Researcher: One lysine stands out at this site, a lone positive charge among several acids. It belongs to the target, a lipoyl-binding domain-containing protein from Archaea, and the binder facing it is a nanobody. Numbering is sequential along each chain.

Target sequence: MQIEEFEFPEDRYYLKNHAWLKQSNDSIQVGITSLGESLSKGIVHIDLPDPGDVIEAGDILIAYETIKAVSQITLPFNSIVAEVNEILWETPNKINENSYETWIVSVKGEPSHYMKVDEACTYYKELIKKERNRYTQ

Starting nanobody, our first reference: QVQLQESGGGLVQAGGSLRLSCAASGSLSIFNVMGWYRQAPGKQRELVAVINRKKIVYADSVKGRFTISRDNAKNTVYLQMDSLRPEDTAVYYCNALRFERGLQEYWGQGTQVTVSS

Structure prediction before any mutation:
């Protein structure tokens, strides 16, 4: 499903913080949407958790840094870090190159408070409109 | 070959208490994360409590009533369940995670807990 230039694949779920969740075997892969990475252009550093970390709902799972700002991803459910994508220690900009194929961490947990693609597209379409009050351009 | 075995389940009246035990056939020190899950009839398995070296996390539904603990000397993890409710009726499973050349996950066979009103 697509909103303007931003794709929202139908094979995964979405959070309101620009994260996507995709079930993979016995765990859930977590990444950043194409809209999210476009707003965080040029990721230069990423702080990954360690496998076996126990993360309470609302606590920082991933922190990443661009030239402009530091951003973070939290999950609305409790999780245990299963794997981290180790290539991102060296090349965090792979998230910007292909955000939907570049999972960041995988977790064990019971997903809740997520959006399916239709709901996500409705939410982000409205968000894009608010940020694009520049129709005068 | 690591095996986990639960014990301590049974029938208890609402408001009562039970303590579940999960004994490992090897040293608990090999596990990075241990926890308890439960599955009620017709429902998905859900996390109850999880513990690693630094942190304990509980499901909201049991917070303040259940306590997970770990006794390395006895190679056992416990779930103390207080103020039990009929909604806590389920099969309770012990779970352990080991991170050695990737994630290895271990499950017990489960122990039935039935809370009568």
């Amino acid at each position: 499903m697509q909103i303007e230039e931003f794709e929202f694949p139908e094979d995964r779920y979405y959070l309101k913080n620009h994260a996507w969740l995709k079930q993979s075997n016995d765990s859930i892969q977590v990444g950043i949407t194409s809209l999210g990475e476009s707003l965080s252009k040029g990721i230069v550093h990423i702080d990954l958790p360690d496998p076996g970390d126990v993360i309470e709902a609302g606590d920082i799972l991933i922190a990443y840094e661009t030239i402009k700002a530091v951003s973070q991803i939290t999950l609305p459910f409790n999780s245990i870090v299963a794997e981290v994508n180790e290539i991102l220690w060296e090349t965090p900009n792979k998230i910007n190159e292909n955000s939907y194929e570049t999972w960041i961490v995988s977790v064990k947990g019971e997903p809740s408070h997520y959006m399916k693609v239709d709901e996500a597209c409705t939410y982000y379409k409205e968000l894009i409109k608010k940020e694009r009050n520049r129709y005068t351009q | 070959q690591v095996q986990l075995q639960e014990s301590g389940g049974g029938l208890v009246q609402a408001g009562g208490s039970l303590r579940l035990s999960c004994a490992a056939s090897g040293s608990l020190s090999i596990f990075n994360v241990m926890g308890w899950y439960r599955q009620a009839p017709g429902k998905q398995r859900e996390l109850v409590a999880v513990i690693n070296r630094k942190k304990i996390v509980y499901a909201d539904s049991v917070k303040g009533r259940f306590t997970i603990s770990r006794d390395n000397a006895k190679n056992t993890v416990y779930l103390q369940m207080d103020s039990l409710r009929p909604e806590d009726t389920a099969v309770y499973y012990c779970n352990a995670l080991r991170f050695e050349r990737g994630l290895q996950e271990y499950w017990g066979q489960g122990t039935q807990v039935t809370v009568s009103s």

How does the nanobody meet that lysine, Lys108?

Modeller: Mainly with Glu105, in CDR3, which forms a salt bridge with it although the target's acidic Asp26 is also close. Beside it, the binder's Leu97 packs against the target's Ile80 and Lys108, and Phe99 against Pro51, Gly52 and Ala82. From CDR2, Asn52 hydrogen-bonds to the backbone of the target's Gly52, while Val50 and Val57 cover Val54. Lys55 and Lys63 pair with the target's Asp59 and Glu56. However plausible they look, these structures and binding effects are all computed, not measured.

Researcher: The first step is a change in CDR2, Tyr58 to Lys. Tyr58 meets the target through its backbone, which hydrogen-bonds to Asn78. Does the side chain matter?

Modeller: Little, it seems: the variant ranks level with the reference, which stays as it is. Lys58 keeps the backbone hydrogen bond to Asn78, though the binder's Lys55 loses its packing on Val54. Probably the swap is tolerated because the contact here doesn't depend on the side chain.

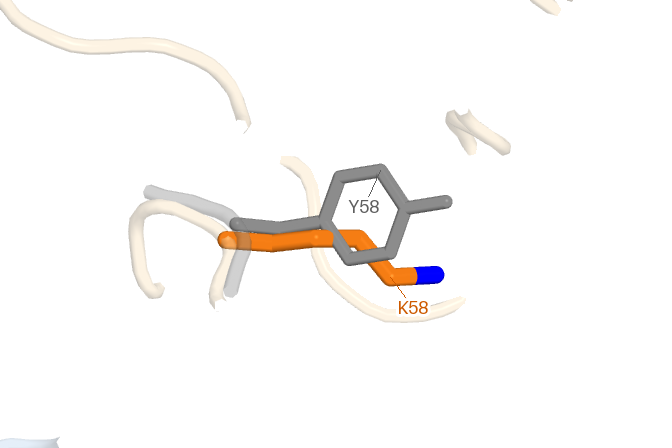
Tyr58 to Lys, with the old side chain in gray and the new one in orange; no target residue, which would be blue, is close enough to be drawn. These views use one predicted model apiece and draw its polar contacts as dashes; the description keeps to bonds found in a majority of the models.

Researcher: Next is Arg53 to Lys, also in CDR2. Arg53 has no steady contact with the target. What does the step do?

Modeller: Nothing of note. The two designs rank about equal, and the reference is kept. Lys53 makes no steady contact either, and the positive charge is preserved, so a flat result is unsurprising.

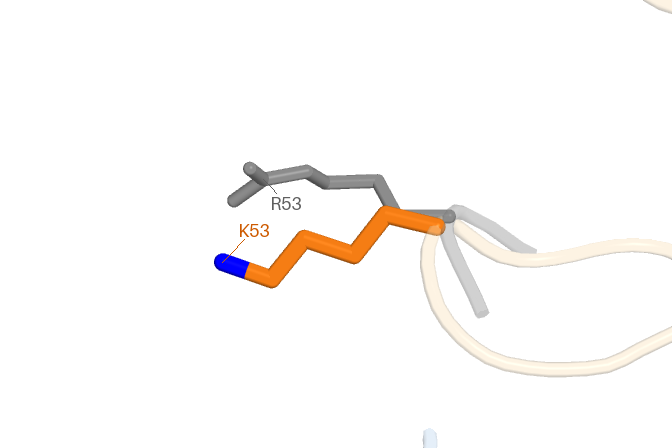
Arg53 to Lys; no target residue is close enough to be drawn.

Researcher: Now CDR3, with Leu97 to Ser. Leu97 packs on the target's Ile80 and Lys108. Can a small polar residue stand in?

Modeller: Not according to the model. The variant ranks far worse, and the reference doesn't change. The complex is no longer placed with confidence, so there are no new contacts to trust. The likely reason is that serine is too small and polar to replace leucine's greasy contact with Ile80.

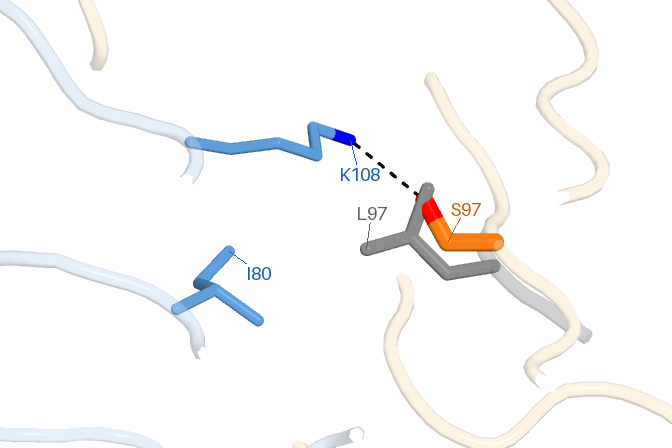
Leu97 to Ser, beside the target's Ile80 and Lys108.

Researcher: Two positions along is Phe99, which rests on the target's Pro51, Gly52 and Ala82. The change is Phe99 to Leu, still hydrophobic but without the ring.

Modeller: That one is predicted to bind more weakly, so Phe99 stays in the reference. Leu99 still packs on Pro51 but loses Gly52 and Ala82. Leucine is probably too small to span the patch that phenylalanine covers.

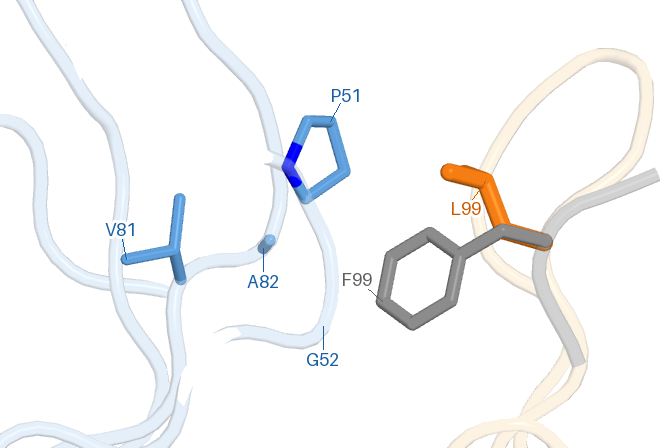
Phe99 to Leu, beside the target's Pro51, Gly52, Val81 and Ala82.

Researcher: In CDR1, the step is Asn32 to Asp. Asn32 has no steady contact with the target, and the change brings in a negative charge.

Modeller: The variant ranks better and becomes the new reference. Asp32 doesn't touch the target steadily either. Elsewhere, the binder's framework Arg45 gains a salt bridge with Glu110, while Leu47 loses its backbone hydrogen bond to that same residue. Lys55 also stops packing on Val54, and Leu97 on Lys108. These mixed shifts don't really explain the gain.

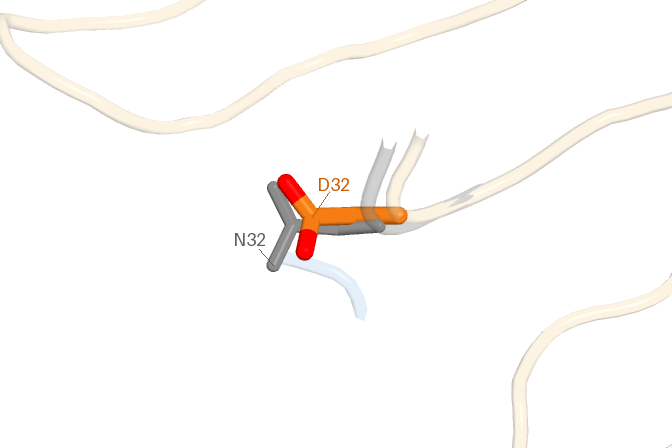
Asn32 to Asp; no target residue is close enough to be drawn.

Researcher: With Asp32 in place, we return to Phe99, still packed on Pro51, Gly52 and Ala82. This time the change is Phe99 to Val.

Modeller: Worse than the reference, which is retained. Val99 reaches only Pro51. The binder's Leu103 picks up packing on Ala82, and Leu47 regains its backbone hydrogen bond to Glu110, but Arg45 gives up its salt bridge there. As with leucine, the smaller side chain probably leaves part of the patch uncovered.

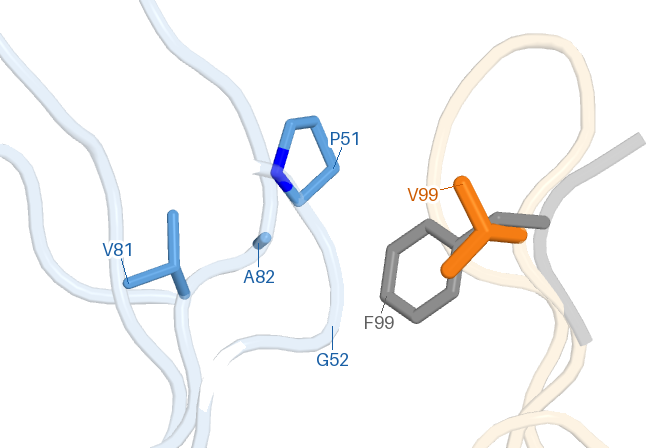
Phe99 to Val, beside the target's Pro51, Gly52, Val81 and Ala82.

Researcher: Consider Asn52 in CDR2. Its side chain hydrogen-bonds to the backbone of the target's Gly52 and packs on Val54. The step is Asn52 to Arg, with acidic Asp53 nearby.

Modeller: Despite that neighbour, the variant is predicted to bind much more weakly, and Asn52 remains in the reference. On paper Arg52 looks richer: it keeps the hydrogen bond and the Val54 contact, packs on Gly52 and adds a salt bridge with Asp53. Meanwhile, the binder's Lys55 packs on Val54 again but loses its salt bridge with Asp59. The contacts alone don't account for so large a drop; the cost of fitting a bulkier side chain may be part of it.

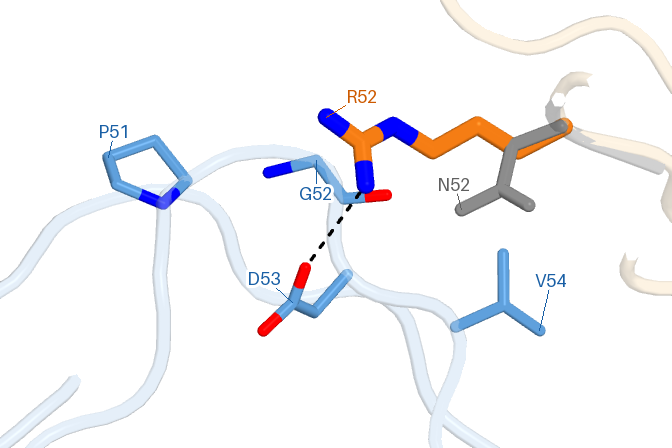
Asn52 to Arg, beside the target's Pro51, Gly52, Asp53 and Val54.

Researcher: Val57, at the far end of CDR2, packs on the target's Val54, Glu56 and Asn78. The change is Val57 to Arg, which puts a positive charge near Glu56.

Modeller: This variant falls far below the reference, which stands. The model doesn't settle on a trustworthy placement, so no pairing with Glu56 can be claimed. A long, charged side chain probably doesn't suit a spot where a compact nonpolar one packs closely.

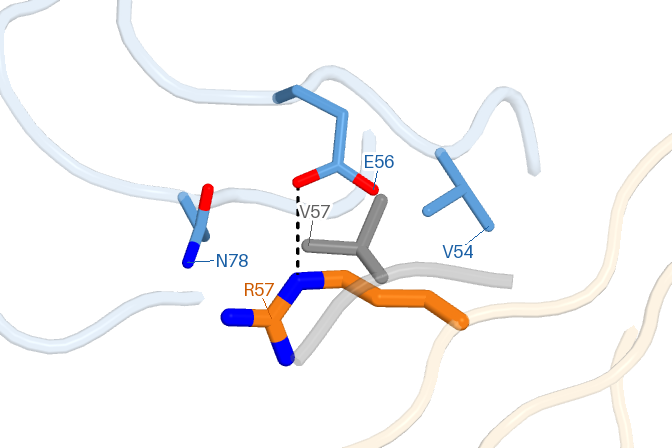
Val57 to Arg, beside the target's Val54, Glu56 and Asn78.

Researcher: Back in CDR3, Leu103 packs on the target's Lys108. The step is Leu103 to Trp, a much larger aromatic surface.

Modeller: It ranks far worse, and Leu103 is kept. Trp103 does pack on both Ala82 and Lys108, but the binder's Phe99 loses its own contact with Ala82. The likely trouble is bulk: tryptophan seems to take space that Phe99 was using.

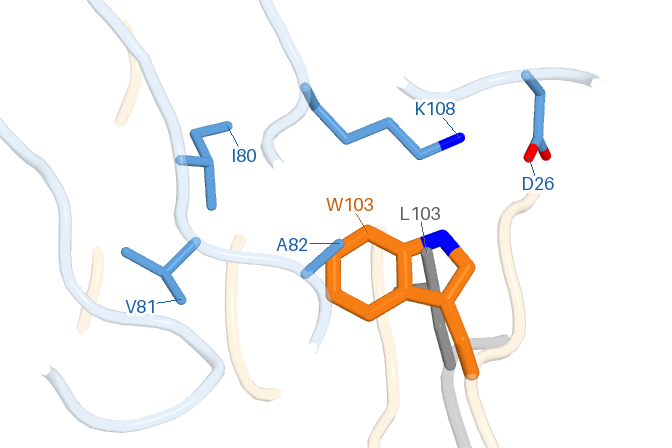
Leu103 to Trp, beside the target's Asp26, Ile80, Val81, Ala82 and Lys108.

Researcher: At position 57 again, the change is Val57 to Ala. The valine still packs on Val54, Glu56 and Asn78, and alanine offers less surface.

Modeller: Even so, the smaller residue ranks better, and Ala57 enters the reference. It only grazes the three target residues that valine packed against. Around it, though, the binder's Leu47 now packs on Asn78, and Lys55 on Val54 and Glu56. Perhaps the smaller side chain lets these neighbours settle closer.

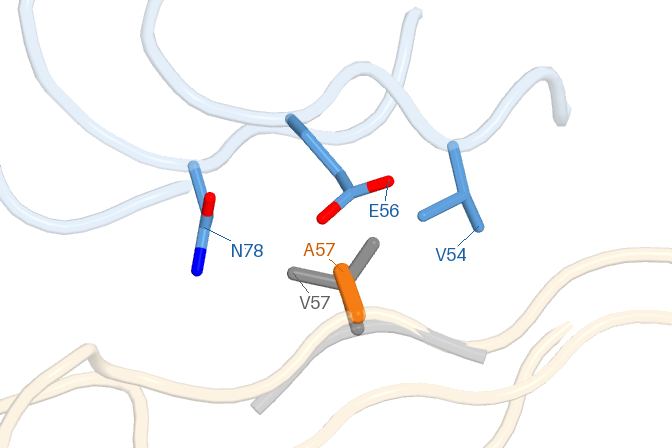
Val57 to Ala, beside the target's Val54, Glu56 and Asn78.

Researcher: Ala59, just beyond, makes only a marginal contact with the target's Asn78. The step is Ala59 to Leu.

Modeller: This design is predicted to bind more tightly than the reference and replaces it. Leu59 touches Asn78 as lightly as alanine did, and no other listed contact accounts for the improvement, so its cause stays open.

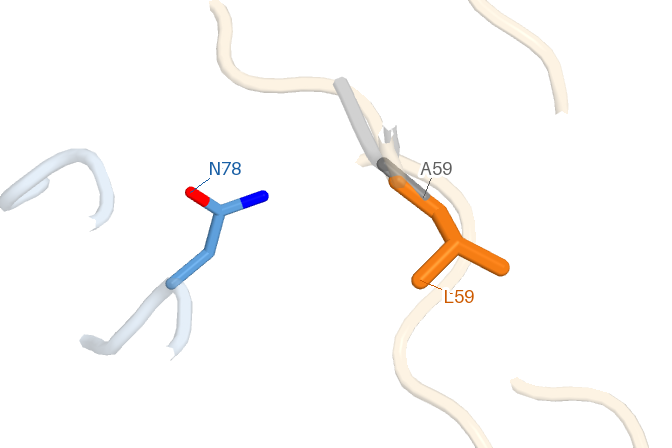
Ala59 to Leu, beside the target's Asn78.

Researcher: Tyr58 now sits between two altered neighbours, its backbone still hydrogen-bonded to Asn78. The change is Tyr58 to Arg, another positive side chain at the position where we tried lysine.

Modeller: The drop is large: Arg58 ranks far worse, and the reference keeps Tyr58. The backbone hydrogen bond survives, but the binder's Lys55 loses its salt bridge with Glu56, and Glu105 its packing on Lys108. Lysine ranked level in the starting design, so positive charge alone is a poor explanation. Arginine's greater bulk may disturb the neighbours, though the different backgrounds blur the comparison.

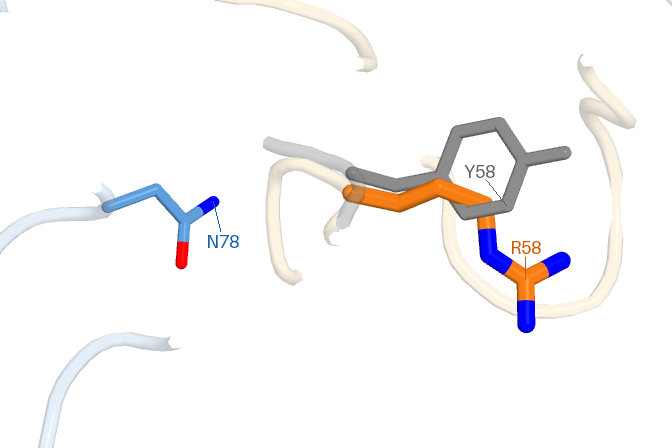
Tyr58 to Arg, beside the target's Asn78.

Researcher: Then the residue that answers the lone lysine. Glu105 packs on Lys108 and forms a salt bridge with it, yet lies close to Asp26, which is also negative. The step is Glu105 to Trp, which removes that clash of charges.

Modeller: It removes the salt bridge too, and the variant ranks far worse, leaving Glu105 in the reference. No confident arrangement emerges, so any new contacts are unknown. The simplest reading is that losing the charge that pairs with Lys108 costs more than relief from Asp26 returns.

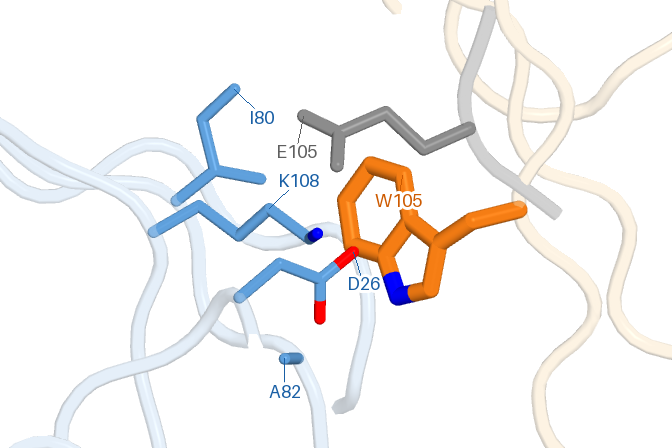
Glu105 to Trp, beside the target's Asp26, Ile80, Ala82 and Lys108.

Researcher: Leu103 is still packed on Lys108. The change now is Leu103 to Tyr, aromatic like tryptophan but smaller, and with a hydroxyl group.

Modeller: Neither a gain nor a loss: it ranks about the same, and the reference is unchanged. Tyr103 hydrogen-bonds to Asp26 and packs on Ala82, Glu83 and Lys108, while the binder's Glu105 stops packing on Lys108. The new contacts may simply be offset by that loss.

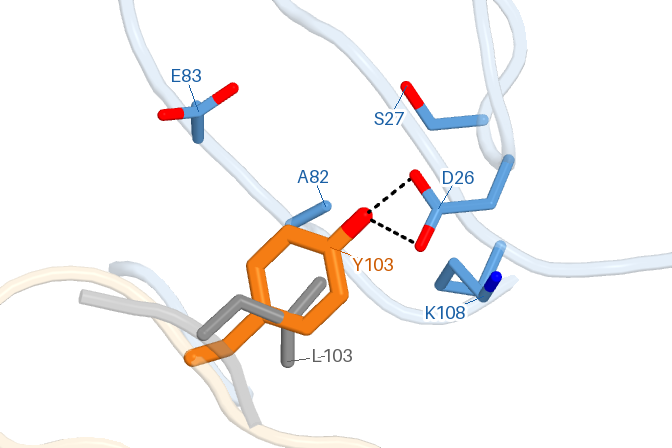
Leu103 to Tyr, beside the target's Asp26, Ser27, Ala82, Glu83 and Lys108.

Researcher: Ala57 now packs on the target's Asn78. The step is Ala57 to Gln, longer and polar but uncharged.

Modeller: The prediction is much weaker binding, so Ala57 stays. Gln57 packs on Val54 and Asn78, and its side chain hydrogen-bonds to the backbone of the target's Ile55. But the binder's framework Tyr37 and Arg45 both lose their packing on Glu110, and Arg45 its salt bridge as well. The longer side chain probably shifts the binder enough to cost it that edge.

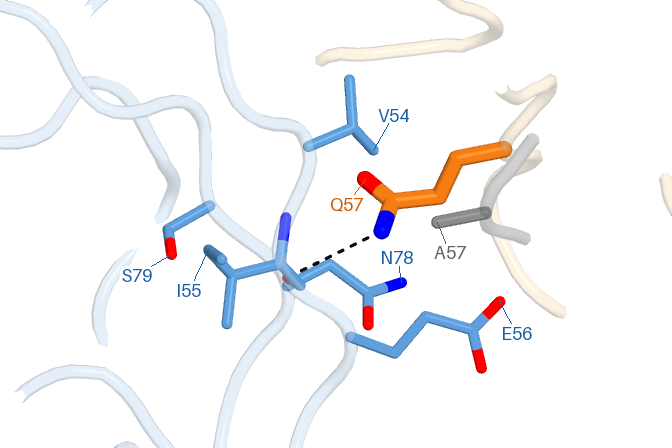
Ala57 to Gln, beside the target's Val54, Ile55, Glu56, Asn78 and Ser79.

Researcher: The same alanine, packed on Asn78, is changed once more: Ala57 to Tyr, a large aromatic.

Modeller: Tyr57 ranks far worse, and the reference holds. The pose can't be trusted, so its contacts can't be read. Size is again the likely problem.

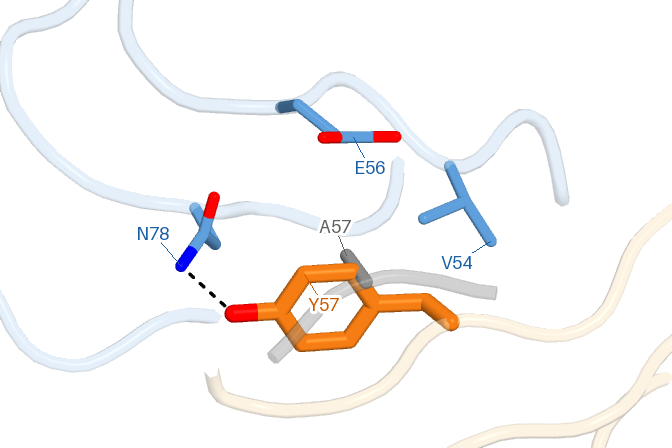
Ala57 to Tyr, beside the target's Val54, Glu56 and Asn78.

Researcher: Finally Phe99, still against Pro51, Gly52 and Ala82. The change is Phe99 to Gly, which removes the side chain altogether.

Modeller: It ranks worse, and Phe99 stays. Gly99 has no steady contact with the target, as expected once the side chain that covered the patch is gone.

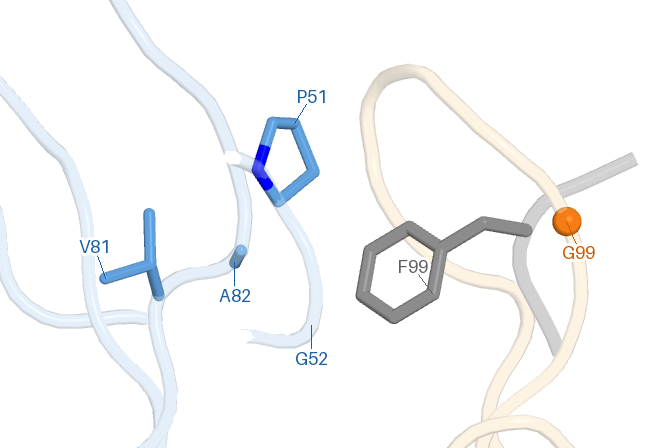
Phe99 to Gly, beside the target's Pro51, Gly52, Val81 and Ala82.

Researcher: So which design ends up best?

Modeller: The reference carrying Asn32 to Asp, Val57 to Ala and Ala59 to Leu. It ranks far better than the starting design, and its predicted interface is confident.

Final sequence: QVQLQESGGGLVQAGGSLRLSCAASGSLSIFDVMGWYRQAPGKQRELVAVINRKKIAYLDSVKGRFTISRDNAKNTVYLQMDSLRPEDTAVYYCNALRFERGLQEYWGQGTQVTVSS

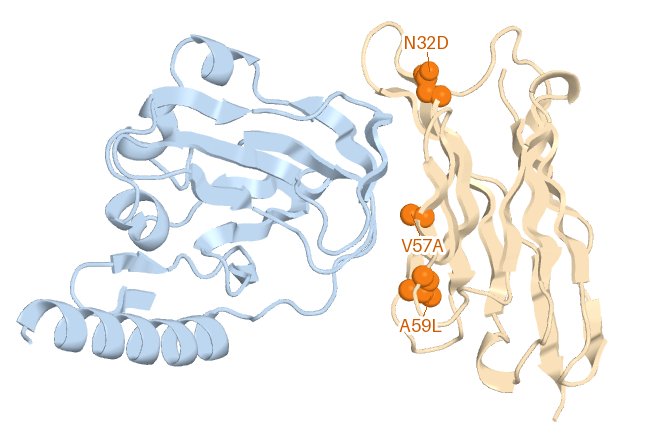
The whole final complex, with the target in pale blue, the binder in pale orange and the side chains that differ from the start as orange spheres.

Researcher: What, then, does this target want from a binder?

Modeller: The predictions favor a greasy centre with charges matched around it. In CDR3, position 99 wants phenylalanine over Pro51, Gly52 and Ala82, since leucine, valine and glycine all rank worse. Position 97 favors leucine against Ile80 over small, polar serine. Position 103 accepts leucine or tyrosine near Lys108, but not tryptophan. Position 105 should keep its glutamate for Lys108, even with Asp26 close by.

In CDR2, position 52 favors asparagine, whose side chain bonds to Gly52's backbone; arginine ranks far worse despite its extra salt bridge. Position 57 wants something small and nonpolar: alanine beats valine, while arginine, glutamine and tyrosine all fall far behind. Position 58 contributes a backbone hydrogen bond to Asn78, and arginine is best avoided there. Arg45 and Lys55 suit the target's acids Glu110, Glu56 and Asp59, though neither was itself changed.

Asp32 and Leu59 each help in the predictions, but for reasons the contacts don't show. The broader caution is that an added contact isn't a gain in itself: bulk that disturbs its neighbours can cost more than it brings.